The target was a Uma2 family endonuclease from Chryseolinea. Its binding site combined a polar, helical patch with neighboring strands and a loop bearing hydrophobic side chains.

Target sequence: MKTLHSNPSKILTLEEFLQLEETNTPCELINGELIMSPTPTFEHQTILGRLHVLFFHAAESTGGNACLSPFDLHIDERNVFQPDLMYLSPAKKTFITPRGIKGPPDIAVEILSPSNRHTDISDKKEGYLRLGVSEYWIVDPPRKNITIFTPASGEEIPLRVFAGNDEVTSTVFPTLRFKADTIFPA

The starting design was a 63-residue minibinder that met this site with two helices: MINEMTEKEAKHVVKAIKNVLLYRKKYLEAEAAGDEKEAKRWAAILRRGQYHLADMLIEVLFR

Predicted starting complex, target first:
């Protein structure tokens, strides 16, 4: 199921990637490789929808922005990602352009699907943290948990795991608070 | 029907293994210190690391 993602003819420079015409099929540039996104599952879209409502509601009170995929986040010369959901605090409004986010959002969220390659997920984690994203969220539907990574600081491994009745909180999005189970279908 | 890993895949698998070993060390240190809250936190992190490694191996070896 991953032959399209590993096609060597899909290695592109940033300039080549940006010159691609608009298409109905979302794509990302991950370490120079063009990765096409298959249609998401109903479960993925349900989780995304629930999380977006939570983000939107919490962001509205402070003038922040929640942004859904597909929408480009420019990482570097070899990486343009499309996180499932992003949060930008009011101070980061200037990063928002009509065709992409050009600067680190406060939060980037990825919801795992069966079609995702775990090596791509690992590369994206490195890219988000290198860009300076304050929190990178991985949502795992089969395991019904949320892992939040933060940039490394000193000796501490900067991640937290939430599941079940755990209250999900964020230091960079203080108005956001919800029970982890809220976003997962029964 | 186990497949060979590419060099890129092997680097990711090695990193995932190193992370699990580190998380396990942190968990054992917290337990030895009697810090129940920290031990519970590292137990959750370790579990996440373990099934991330397992999922990656399944993907890489049985694709």
């Amino acid at each position: 199921m991953k032959t399209l993602h590993s096609n060597p003819s899909k290695i592109l420079t940033l300039e080549e990637f940006l010159q691609l015409e608009e298409t109905n099929t979302p794509c990302e540039l991950i370490n120079g490789e063009l990765i096409m996104s298959p249609t998401p599952t109903f479960e993925h879209q349900t989780i995304l929808g629930r999380l977006h409502v939570l983000f939107f509601h919490a962001a509205e009170s402070t003038g922040g922005n929640a942004c859904l995929s597909p929408f480009d986040l420019h990482i570097d010369e070899r990486n343009v990602f499309q996180p499932d959901l992003m949060y930008l605090s009011p101070a980061k409004k200037t990063f928002i352009t009509p065709r992409g986010i050009k600067g680190p959002p406060d939060i980037a969220v990825e919801i795992l699907s069966p079609s995702n390659r775990h090596t791509d997920i690992s590369d994206k984690k490195e890219g988000y943290l290198r860009l300076g994203v304050s929190e990178y969220w991985i949502v795992d539907p089969p395991r019904k948990n949320i892992t939040i990574f933060t940039p490394a600081s000193g000796e501490e491994i900067p991640l937290r795991v939430f599941a079940g009745n755990d209250e999900v909180t964020s230091t960079v999005f203080p108005t956001l608070r919800f029970k982890a189970d809220t976003i997962f279908p029964a | 029907m186990i497949n060979e890993m590419t060099e890129k895949e092997a680097k990711h698998v090695v990193k995932a293994i190193k992370n699990v070993l580190l998380y396990r060390k942190k968990y054992l240190e917290a337990e030895a210190a009697g810090d129940e809250k920290e031990a519970k936190r590292w137990a959750a992190i370790l579990r996440r690391g373990q099934y991330h490694l397992a999922d990656m191996l399944i993907e890489v070896l049985f694709r």

Every structure and change in binding described here came from computation, and none was seen in an experiment. Each round mutated the current lead, the best binder up to that point, and was compared with it. Residues numbered above 100 always belong to the target.

Round 1 changed glutamate 59 to threonine in the binder's second helix. The glutamate had rested against the target's Arg117 and His118 and hydrogen-bonded to His118, including its backbone. The mutation was predicted to impair binding and was dropped. No reliable bound structure emerged, but threonine may have been too short to make those bonds.

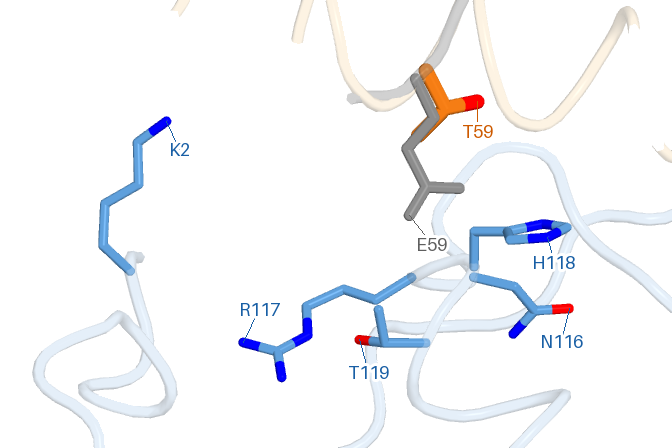
Glutamate 59 (gray) to threonine (orange), with target residues including Arg117, His118 and Thr119 in blue. The close-ups each come from a single predicted structure, whose polar contacts are dashed; some don't hold up in repeat predictions, and the text doesn't count them.

In round 2, lysine 26 became tyrosine in the first helix, where it had only grazed Glu155 and Ile157. Predicted binding held steady, and lysine stayed. The ring hardly reached Ile157, so it probably buried little extra surface.

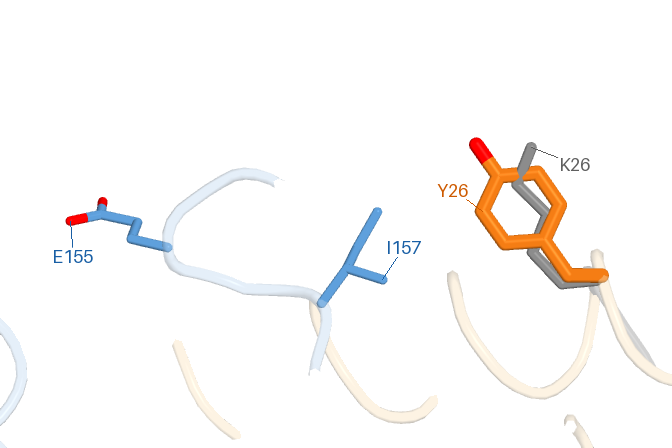
Lysine 26 to tyrosine, near the target's Glu155 and Ile157.

Round 3 took lysine 8, which formed a salt bridge from the first helix to Asp123, to glutamine. This made no clear difference to predicted binding and was not kept. Glutamine hydrogen-bonded to the same aspartate, suggesting that a neutral partner could serve there.

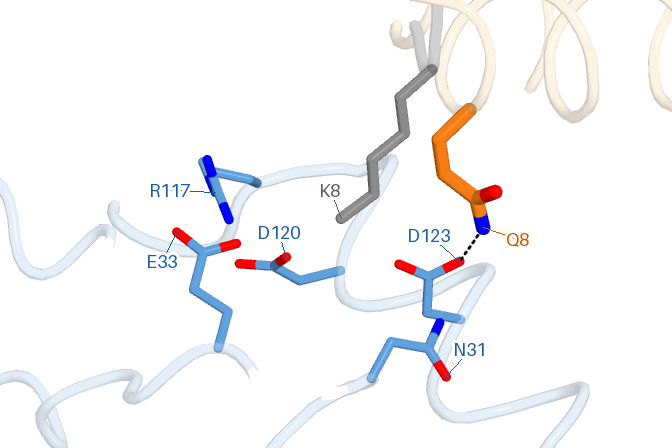
Lysine 8 to glutamine, with the target's Arg117, Asp120 and Asp123.

Round 4 paired lysine 37 to glutamate with tryptophan 42 to phenylalanine, both in the second helix. The lysine had no lasting target contact, while the tryptophan lay against Ile157. Together they were predicted to impair binding, and the current lead stood. The variant could not be placed with confidence, and this round could not separate the two effects.

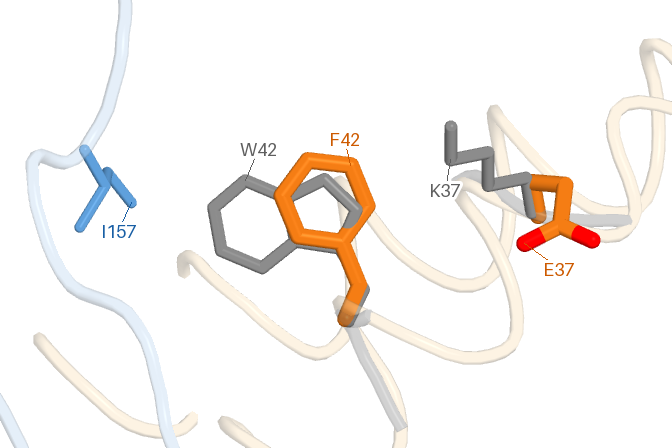
Lysine 37 to glutamate and tryptophan 42 to phenylalanine, overlaid on the earlier design's pose beside the target's Ile157.

Round 5 trimmed isoleucine 45 to valine where the second helix met Leu159. Computed binding was essentially unchanged, so isoleucine remained. Valine still touched Leu159, apparently doing the same job with one carbon fewer.

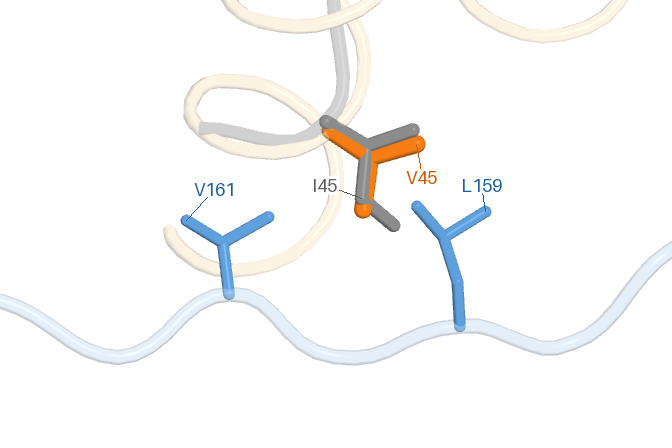
Isoleucine 45 to valine, beside the target's Leu159 and Val161.

One helical turn along, round 6 changed arginine 48 to glutamine. The arginine had lain against Thr147 and Phe149, hydrogen-bonding to the threonine. The mutation was predicted to improve binding and entered the current lead. Glutamine found different hydrogen-bond partners, Asp140 and Asn145, which plausibly suited an amide able to both donate and accept. The first helix also gained contacts with Glu155 and Glu156.

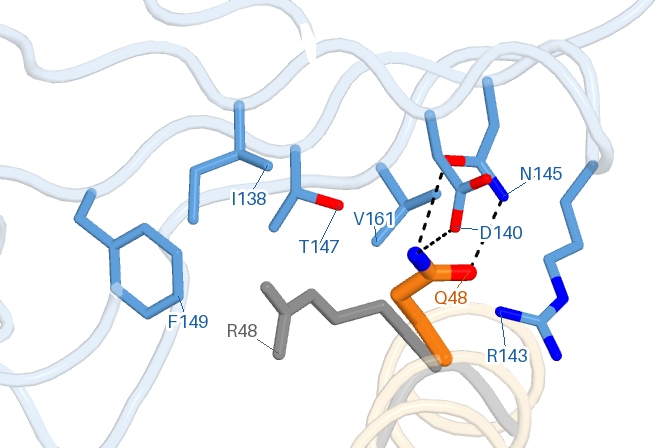
Arginine 48 to glutamine, among target residues including Asp140, Asn145, Thr147 and Phe149.

Round 7 tried tryptophan 42 to phenylalanine alone, at the contact with Ile157. Binding was predicted to improve, and phenylalanine was carried forward. It touched the same isoleucine, so the contacts offered no clear explanation, though the smaller ring may have fitted more easily. The result cast suspicion on the binder's Glu37 in round 4, but position 48 had also changed since then.

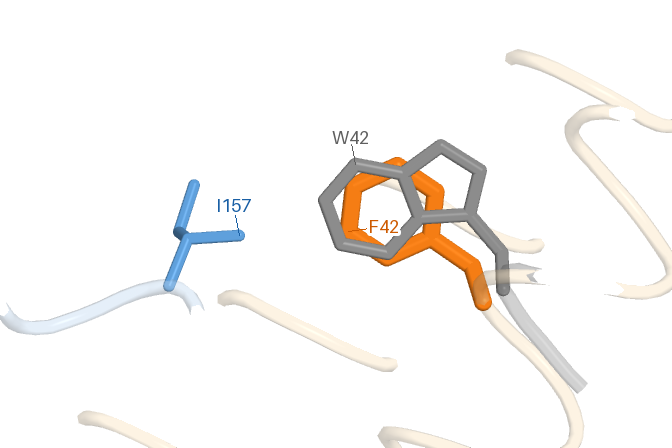
Tryptophan 42 to phenylalanine, next to the target's Ile157.

In round 8, methionine 1 became glutamate at the binder's tip, which had no steady contact with the target. Predicted binding stayed level, and the mutation was left behind. Glutamate found no partner either, as might be expected so far from the interface.

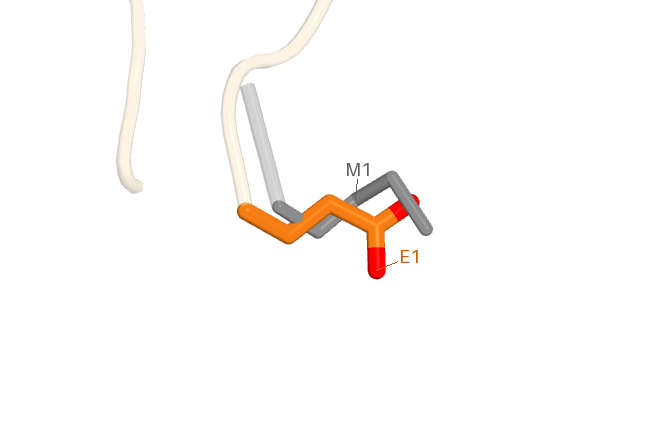
Methionine 1 to glutamate, with no target residue close enough to show.

Round 9 reversed a charge in the first helix, taking glutamate 9, which just brushed Thr119, to lysine. The prediction for binding was much the same, leaving the current lead in place. Lysine made no lasting contact, suggesting that charge mattered little here.

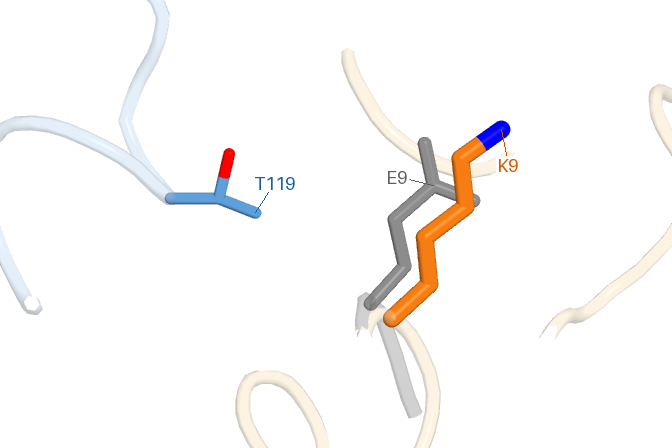
Glutamate 9 to lysine, near the target's Thr119.

Round 10 combined arginine 41 to alanine with isoleucine 45 to methionine in the second helix. The arginine had hydrogen-bonded to the backbone of Leu159, and the isoleucine by now rested on Pro158. The pair was predicted to impair binding severely and was discarded. Methionine still reached Pro158, but alanine had no steady contact. The lost hydrogen bond was a plausible cause, though methionine could have contributed.

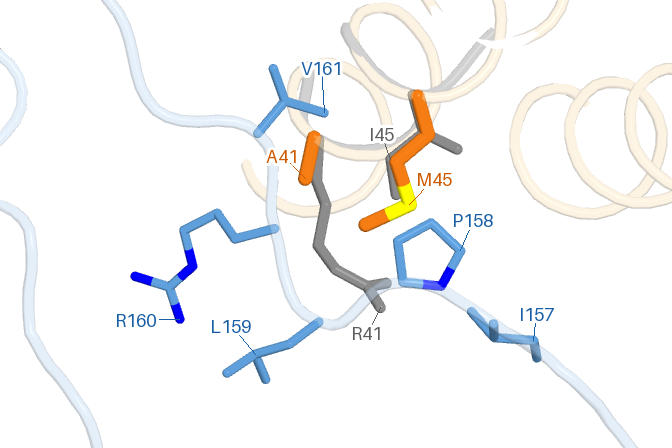
Arginine 41 to alanine and isoleucine 45 to methionine, along the target's Ile157 through Val161.

Round 11 changed only arginine 41, the partner of the Leu159 backbone, to histidine. This was predicted to impair binding sharply, so arginine stayed. Histidine merely skimmed Leu159 and Arg160. Both replacements had lost the backbone bond, which suggested that it depended on arginine's long reach.

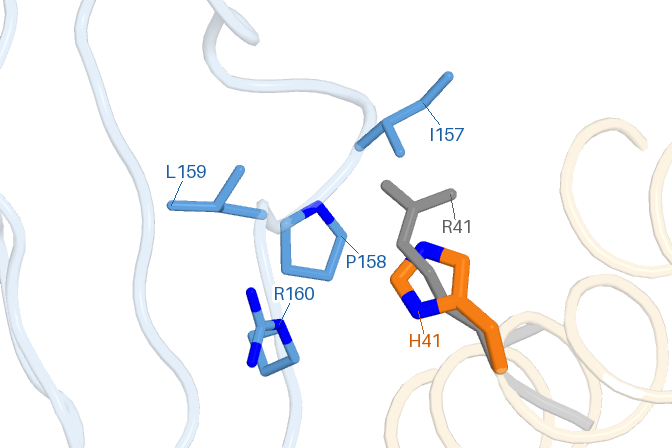
Arginine 41 to histidine, facing the target's Ile157 through Arg160.

Round 12 brought glutamate 4 to proline in the binder's opening loop and alanine 54 to glutamate in its second helix. Neither original residue had a steady target contact. The combination was predicted to improve binding, and both joined the current lead. The new residues also lacked target partners, leaving the gain unexplained by contacts. Proline might have stiffened the loop, or glutamate might have drawn on nearby positive charge, but neither was tested alone.

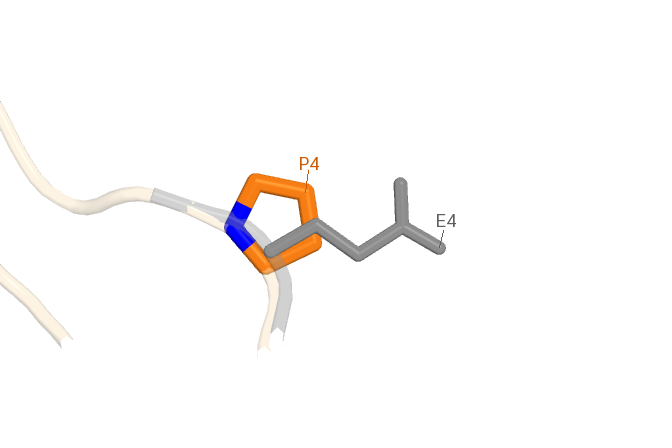
Glutamate 4 to proline, with no target residue near enough to draw.

In round 13, isoleucine 45, still against Pro158, became leucine. Despite their identical size, the swap was predicted to impair binding greatly and was rejected. Leucine kept the Pro158 contact, but the binder's Arg41 lost its bond to Leu159, and its Tyr23 came away from Ile157 and Pro158. Since valine had been tolerated earlier, branching next to the backbone may have helped this patch seat properly.

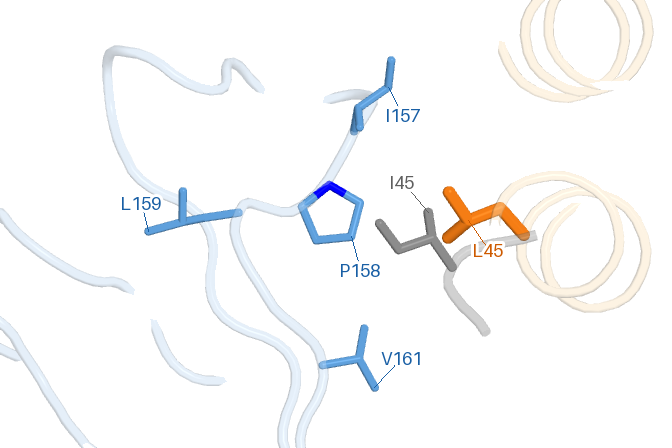
Isoleucine 45 to leucine, with the target's Ile157, Pro158, Leu159 and Val161.

Round 14 joined tyrosine 23 to methionine with glutamate 59 to proline. The tyrosine had covered Ile157 and Pro158 from the first helix, while the glutamate held Arg117 and His118. The mutations were predicted to impair binding, and neither was kept. Methionine retained only Ile157, and proline scarcely reached Arg117. Reduced packing, the lost bond to the His118 backbone or proline's strain on a helix could each have mattered.

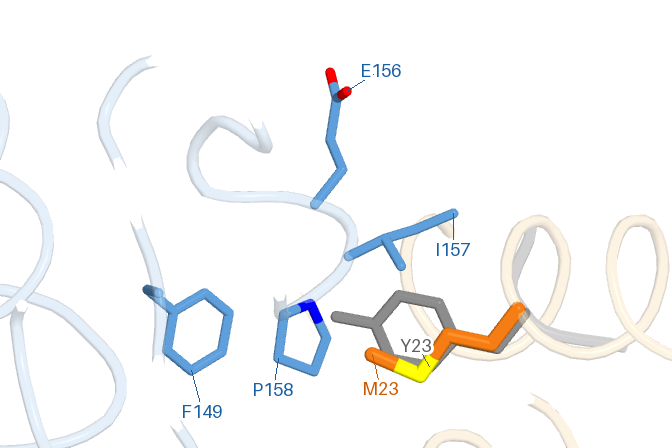
Tyrosine 23 to methionine, near the target's Phe149, Glu156, Ile157 and Pro158.

Round 15 changed alanine 44 to serine and tyrosine 51 to glutamate in the second helix. The alanine had lightly touched Val161, and the tyrosine had leaned on Arg143. A large impairment of binding was predicted, so the current lead stood. Serine still grazed Val161, and glutamate formed a salt bridge with Arg143, but the binder's Gln48 lost its bonds to Asp140 and Asn145. The new charge pair may have come at the cost of that network, although neither mutation was isolated.

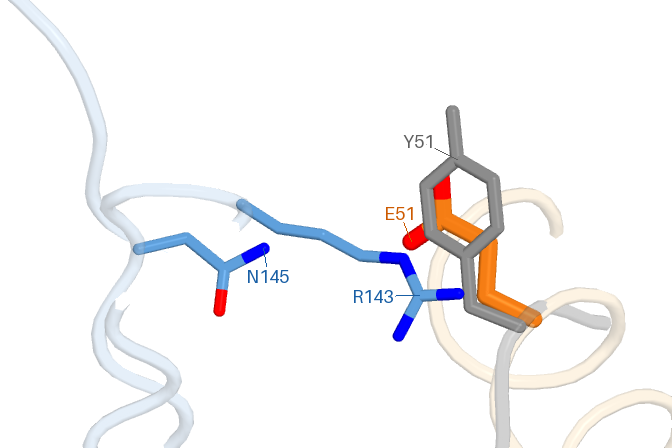
Tyrosine 51 to glutamate, beside the target's Arg143 and Asn145.

Round 16 took glutamine 48 to leucine and glutamate 59 to tyrosine. The glutamine had bonded to Asp140 and Asn145, the glutamate to the His118 backbone. This pair was predicted to impair binding heavily and was set aside. Its placement on the target was too uncertain to interpret. Leucine cannot make glutamine's side-chain hydrogen bonds, and tyrosine differs from glutamate in shape and charge, so either could have been responsible.

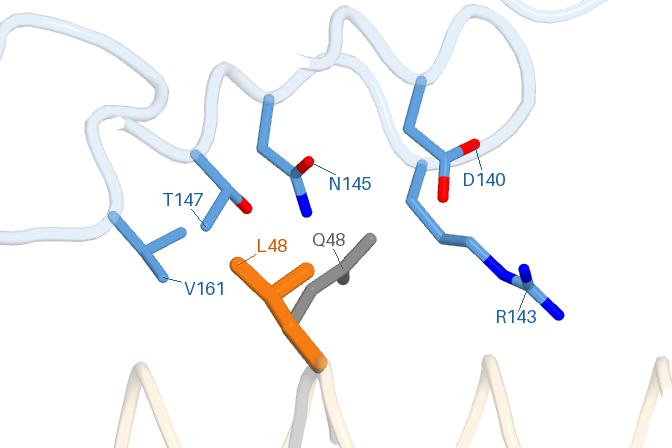
Glutamine 48 to leucine, overlaid on the earlier design's pose near the target's Asp140, Arg143 and Asn145.

In round 17, lysine 15, which formed a salt bridge from the first helix to Glu126, became glutamine. The mutation was predicted to impair binding strongly, and lysine was retained. Glutamine had no steady partner, and the binder's Leu22, Tyr23 and Phe42 all lost contact with Ile157. The salt bridge may therefore have helped hold that hydrophobic cluster in position.

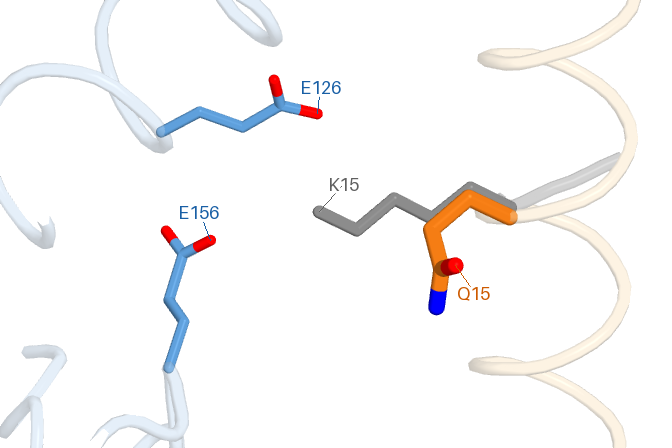
Lysine 15 to glutamine, with the target's Glu126 and Glu156.

The best design was the one from round 12, carrying glutamate 4 to proline, tryptophan 42 to phenylalanine, arginine 48 to glutamine and alanine 54 to glutamate. It was predicted to bind far better than the starting design, and its interface was modelled with confidence.

Final sequence: MINPMTEKEAKHVVKAIKNVLLYRKKYLEAEAAGDEKEAKRFAAILRQGQYHLEDMLIEVLFR

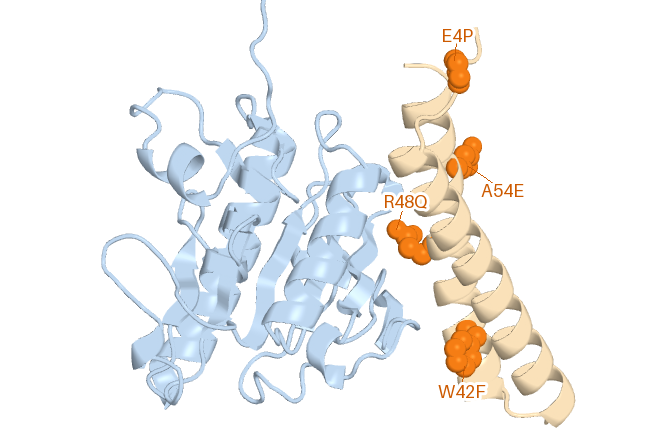
The final complex, with the target in pale blue, the binder in pale orange and the mutated side chains as orange spheres.

Against this target, the predictions favored a hydrophobic cluster around Ile157 and Pro158, built from the binder's Leu22, Tyr23, Phe42 and Ile45. Phenylalanine was preferred to tryptophan at 42 once Gln48 was present, and position 45 tolerated valine in the starting design. Polar anchors surrounded the cluster: a positive Lys15 for Glu126, a long Arg41 for the Pro158 and Leu159 backbone, and the amide of Gln48 for Asp140 and Asn145.

Further along, the predictions favored keeping the binder's Glu59 at Arg117 and His118 and, less certainly, its Tyr51 on Arg143. Its His12, His52, Asp55 and Met56 also lined the interface but were never varied, while position 8 accepted either lysine or glutamine opposite Asp123. The changes to avoid were neutralizing Lys15, shortening Arg41 or Glu59, placing leucine at 45, and adding a salt bridge at the expense of existing hydrogen bonds.